Variants of a nanobody against a plasmid maintenance system killer protein

The target is a bacterial plasmid maintenance system killer protein, and the binder is a nanobody (VHH) of 124 residues.

Target sequence: MEIQYHDKKVEKICTDFKKAKKELPAVVAEKLHALINLIESADNLQDIAEMQIYHLHPLQGKRTEQYALDIAGRRAGYRLVIIPLDANGNEWKEKDINVVYKSTEVIIAWEVSNHYE

Starting nanobody: QVQLVESGGGMVQPGGSLRLSCAASGFSVGDYIMAWVRRAPGKGPEWVSTIFLYGDRAYYADSVKGRFTISRDNAKNTLYLQMNSLKPEDTALYYCARHTGGSPGVRSVDSYYWGQGTQVTVSS

The predicted pose of the binder on its target:
Amino acid sequence: MEIQYHDKKVEKICTDFKKAKKELPAVVAEKLHALINLIESADNLQDIAEMQIYHLHPLQGKRTEQYALDIAGRRAGYRLVIIPLDANGNEWKEKDINVVYKSTEVIIAWEVSNHYE
Amino acid sequence: QVQLVESGGGMVQPGGSLRLSCAASGFSVGDYIMAWVRRAPGKGPEWVSTIFLYGDRAYYADSVKGRFTISRDNAKNTLYLQMNSLKPEDTALYYCARHTGGSPGVRSVDSYYWGQGTQVTVSS
């Protein structure tokens, strides 16, 4: 599956382990890059959704087009926020999550954040 | 200070071509999601094309697919829109735009910092 990035800073955190360790705990940086590699090898977002350890889920409120993946389990508290894209490069308007997961072949890695807030 | 300055607009006959340029300063065009937006007379903003970071992946509005090509030159810090087979309905003010990372998603025009625009007029 193709990964696009929100900006160059996010790209470097997701693709450069040395840069990621400057921003994240070493264990989280390692698990992030394992998750990025898994996403790159997946055919669509459904393949990721079937891996329960990552807990792929939509976000609420103003973030309704955004989804989260747990990077290093619940206790680490870090997540990768993504935006699934349709075939036209837009955020999905489709509300059936199964359609979104099966049809998404490109995502934007939006941010890496600590969700203990 | 972030600036976007569009150029290359003008008058052209139907079926003609133009190449729009957008000179950026205060940031690198290769570091952000970049787009072209247009505003036809009496209408609201219309998304035209977006170029992403990885592999310069590009997407187009259905009305321009196959006719328009977005590209960038990182060494010149410039975004381009090549417009071929122009139609009267392509008449608009064309804006270069940089994604700001604001609250709305990628397709919201409010998520972008806009330039000042360059006029394209397609008429016989």

The site includes a target strand running from E2 to Y5, the adjoining H6, D7 and K8, the hydrophobic strand residues L85, I108 and W110, and a loop spanning A87 to E91. Numbering is sequential along each chain and follows no antibody scheme. All structures here are computed, and the effect of each change is inferred from how a structure prediction model scores the interface, with nothing measured.

Round 1 makes the change R57H in CDR2, where the arginine forms a salt bridge with target E2. Predicted affinity decreases, and the starting nanobody remains the working design. The variant cannot be placed reliably, but a shorter, mostly neutral histidine is probably a poor partner for the glutamate.

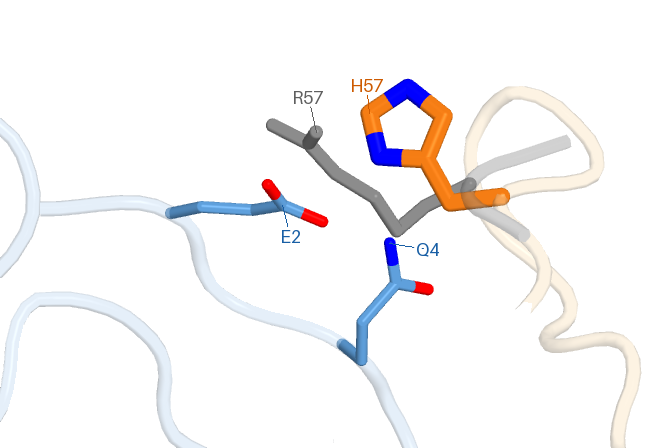
R57H beside target E2 and Q4, with the old side chain gray, the new one orange and target residues blue. Dashes in these pictures mark polar contacts in a single prediction; a bond that most other predictions lack is treated as absent in the text.

Round 2 tries P104Y at a CDR3 proline that has no consistent contact with the target. The score is essentially level, so proline stays. The tyrosine only grazes target K62 and W110, and binder S103 comes against K62, contacts that seem to add little.

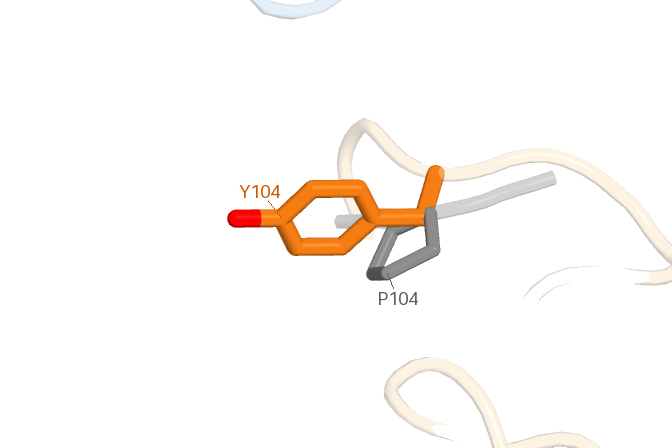
P104Y, with no target residue near enough to be drawn.

In round 3, F52L replaces a CDR2 phenylalanine lying against target Q4, L85 and I108. The result is a large predicted gain, and this variant becomes the working design. Leucine keeps only the Q4 contact, but binder L53 now meets target Y5, binder Y59 reaches target L85, and the backbone of binder G105 hydrogen-bonds to target E91. The smaller side chain may let the surrounding loops settle closer.

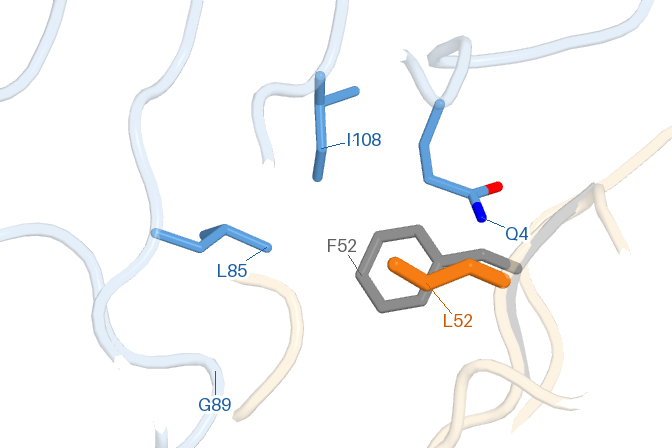
F52L among target Q4, L85, G89 and I108.

Round 4 combines R57K, Y59K and R107S. In CDR2, R57 pairs with target E2 and Y59 rests on target L85, N88 and G89. In CDR3, R107 lies along target G89 and N90, hydrogen-bonding to N90 and the N88 backbone. The variant comes out far behind in the prediction and is dropped. Its placement is uncertain. Losing an aromatic ring and both guanidinium groups could be costly, though no single change can be blamed.

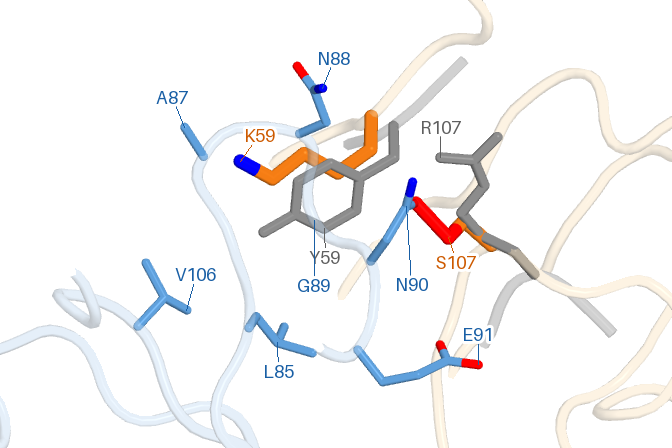
R107S and Y59K near target L85, V106 and the loop from A87 to E91.

Round 5 tests H99Y, at a CDR3 histidine that sits against target W110. Predicted affinity decreases sharply, and histidine is retained. Tyrosine finds no stable contact, and binder I33 loses target H6, which suggests that the larger ring does not fit here.

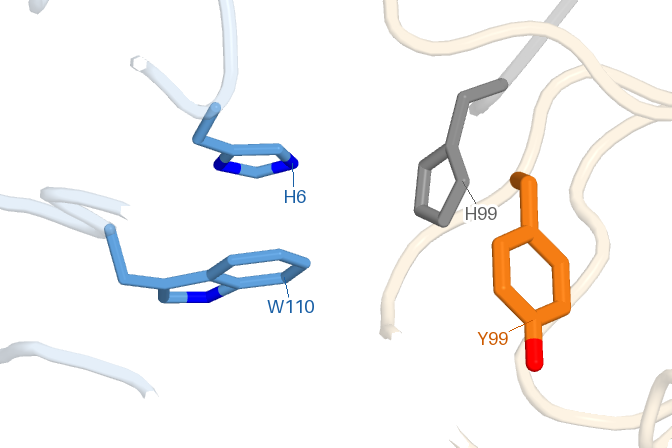
H99Y with target H6 and W110.

Round 6 makes P104V, where the proline now contacts target I83 and W110. The variant is inferior by the score and is set aside. Valine only brushes target Q66 and W110. Binder H99 gains a hydrogen bond to target H6, while binder Y32 loses target D7. A side chain branched next to the backbone may shift the loop, but the contacts give no clear explanation.

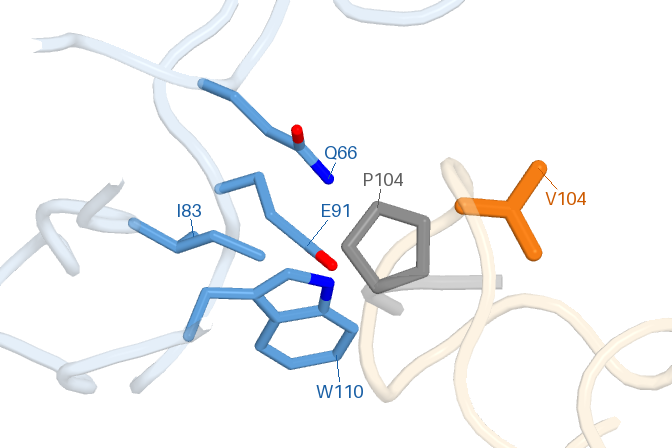
P104V near target Q66, I83, E91 and W110.

Round 7 brings together L53V, G101Y and P104H. Binder L53 hydrogen-bonds through its backbone to target Q4 and touches Y5 and D7. In CDR3, G101 skims target H6 and W110, and P104 meets target I83 and W110. The set is computed to be strongly unfavorable and is not kept. No dependable arrangement emerges. Shortening residue 53 or crowding CDR3 with rings could each contribute.

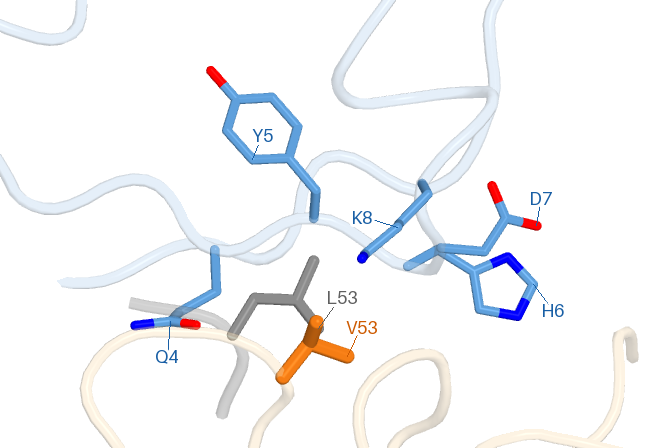
L53V beside the target stretch from Q4 to K8.

Round 8 combines Y54V in CDR2 with S103W and D110E in CDR3. Y54 makes a backbone hydrogen bond to target Q4, S103 lightly touches target W110, and D110 has no regular partner on the target. Predicted affinity increases, and all three changes enter the working design. V54 keeps the hydrogen bond and also nestles against target Q4 and Y5. W103 spreads over target E65, Q66, I83 and E91, while binder E110 still makes no lasting contact. Added packing at 54 and 103 is the likely cause, though their shares cannot be separated.

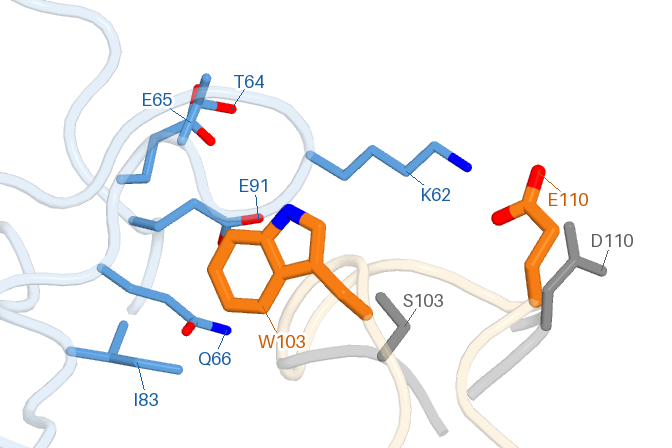
S103W and D110E, shown with target K62, T64, E65, Q66, I83 and E91.

Round 9 introduces D31Y, L53D and G101K. D31 in CDR1 lies against target K8, with a hydrogen bond between their backbones. Binder L53 still engages target Q4, Y5 and D7, and G101 skims target H6 and W110. A large predicted loss follows, leaving the working design as it is. The modelled complex is unreliable. Repulsion between the new aspartate and target D7 is one possible cause among several.

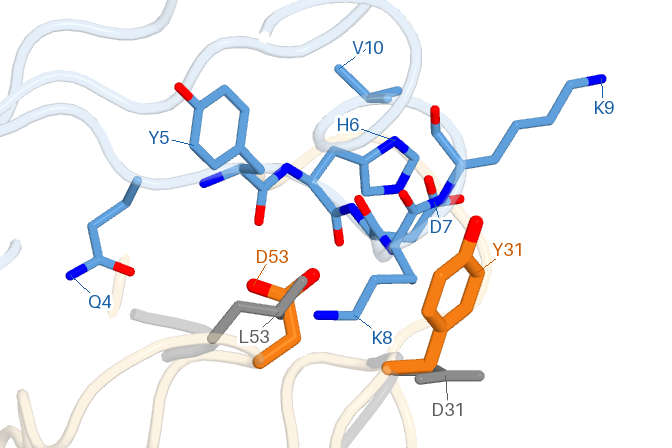
L53D and D31Y laid onto the earlier design's pose, beside target residues Q4 to V10.

Round 10 tries V54A, P104A and G105S. Binder V54 sits on target Q4 and Y5, P104 grazes target E91, and G105 bonds to E91 through its backbone. This variant is far inferior by the score and is discarded. With no trustworthy placement the reason is open: alanine offers less packing surface than valine, and serine may disfavor a backbone shape that glycine allows.

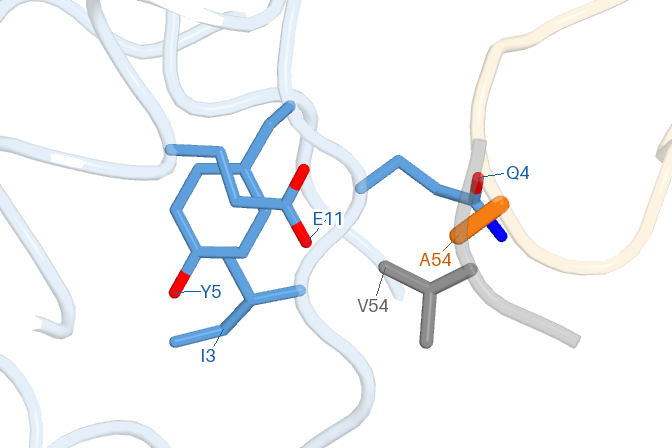
V54A with target I3, Q4, Y5 and E11.

Round 11 makes Y59N alone, replacing the ring that covers target L85, N88 and G89. Predicted affinity decreases steeply, so tyrosine stays. The prediction settles on no reliable complex. Asparagine is probably too small and polar to cover this patch, and a need for the ring would also fit round 4.

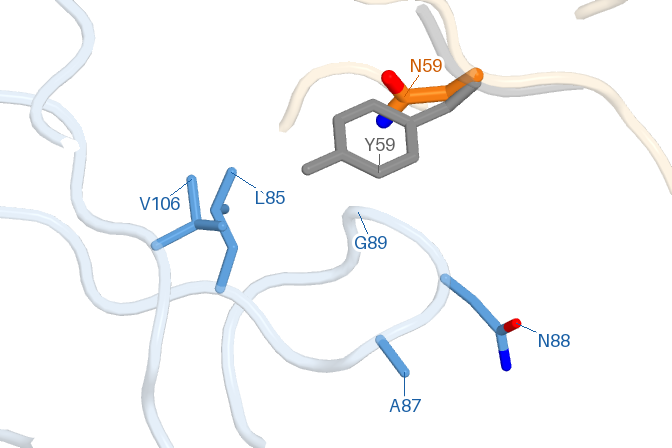
Y59N laid onto the earlier design's pose, near target L85, A87, N88, G89 and V106.

In round 12, V54K replaces the valine resting on target Q4 and Y5. The change is computed to be highly unfavorable and is not adopted. Lysine keeps the backbone hydrogen bond but loses the packing. Binder R57 shifts from target Q4 to target E2 and V106, and binder Y32 and W103 lose target D7 and E91, respectively. The spot appears to suit a compact hydrophobic group better than a long, charged one.

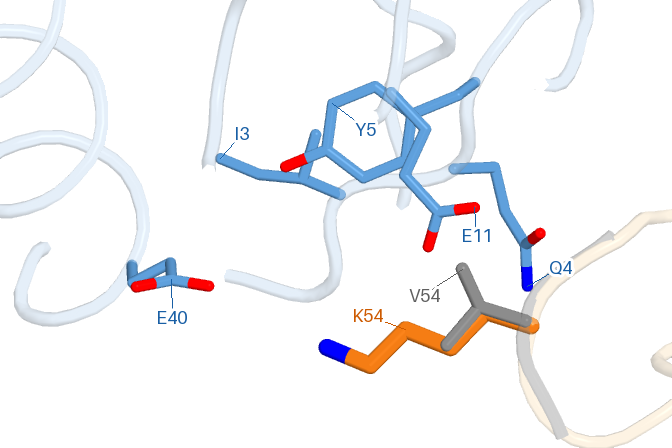
V54K with target I3, Q4, Y5, E11 and E40.

Round 13 tests P104G, where the proline has only slight contact with target E91. The prediction shows about no difference, and the working design keeps proline. Glycine touches E91 just as lightly, while binder W103 trades target E65 and I83 for K62 and R63, and binder R57 moves its packing from target Q4 to E2. These exchanges may roughly cancel.

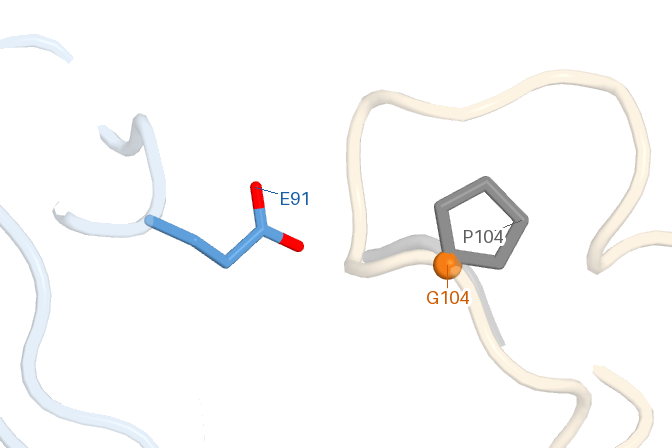
P104G next to target E91.

Round 14 makes L53T, at the leucine that bonds to target Q4 and leans on Y5 and D7. It brings a large predicted loss, and leucine is retained. Threonine holds no consistent contact, binder I33 loses target H6, and binder R107 loses its links to target N88 and G89. Leucine may help seat the whole nanobody, in keeping with the outcomes of the variants carrying valine or aspartate here.

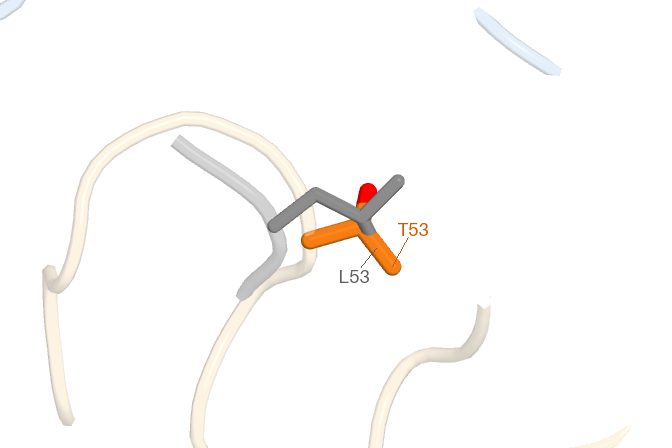
L53T with the old binder laid onto the new pose and no target residue near enough to be drawn.

Round 15 combines L52F, V54Y and W103R. L52 touches target Q4, V54 meets target Q4 and Y5, and W103 covers target E65, Q66, I83 and E91. In the prediction the variant comes out far behind, and it is not carried forward. F52 regains target L85 and I108 as binder Y59 loses L85, Y54 keeps only its backbone bond, and R103 merely brushes target W110. Binder K65 gains a hydrogen bond to target N88. The loss plausibly reflects undoing much of the packing from rounds 3 and 8.

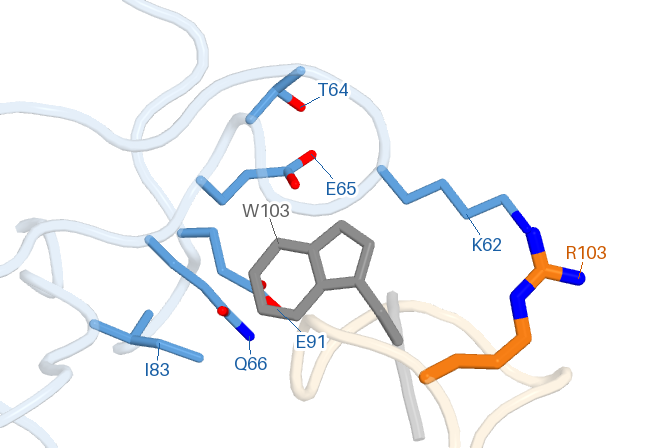
W103R with target K62, T64, E65, Q66, I83 and E91.

Round 16 tries I33Q, L52T and G101Q. I33 in CDR1 contacts target H6, L52 contacts target Q4, and G101 skims target H6 and W110. Predicted affinity decreases greatly, and the changes are dropped. The variant has no well-defined placement. Polar groups may be hard to bury where aliphatic ones sat, but the individual effects are unresolved.

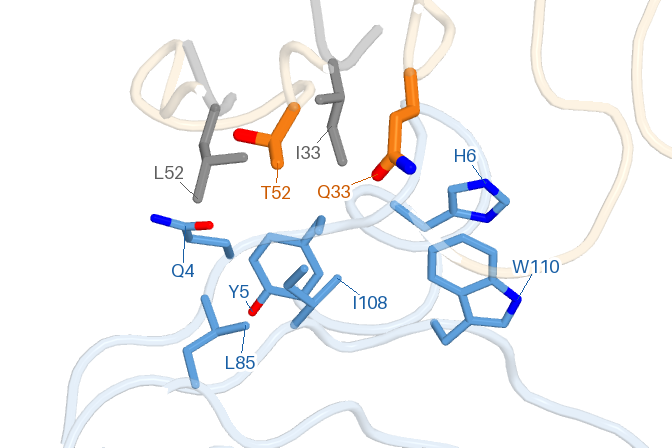
I33Q and L52T near target Q4, Y5, H6, L85, I108 and W110.

The best of the series is the working design from round 8, carrying F52L, Y54V, S103W and D110E. It is far superior to the start by the score, and its interface is predicted with confidence.

Final nanobody: QVQLVESGGGMVQPGGSLRLSCAASGFSVGDYIMAWVRRAPGKGPEWVSTILLVGDRAYYADSVKGRFTISRDNAKNTLYLQMNSLKPEDTALYYCARHTGGWPGVRSVESYYWGQGTQVTVSS

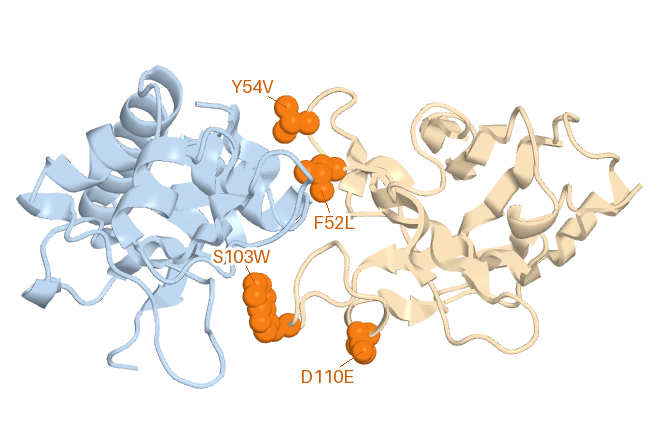
The whole final complex, with the target pale blue, the binder pale orange and the side chains that differ from the start as orange spheres.

Against this target, the predictions favor aliphatic CDR2 side chains along target Q4 and Y5: leucine at binder positions 52 and 53 and valine at 54, with backbone hydrogen bonds from 53 and 54 to Q4. They also favor arginine at 57 opposite target E2, tyrosine at 59 over target L85, N88 and G89, and histidine at 99 against target W110. Binder D31, I33, W103, G105 and R107 extend the modelled interface, with a broad ring at 103 and hydrogen bonds from 105 and 107 to the target loop, although these positions are varied only in combination. Position 104 tolerates tyrosine or glycine in the designs tested, with no predicted gain, but valine is disfavored. The predictions also argue against phenylalanine at 52, threonine at 53, lysine at 54, histidine at 57, loss of the ring at 59 and tyrosine at 99.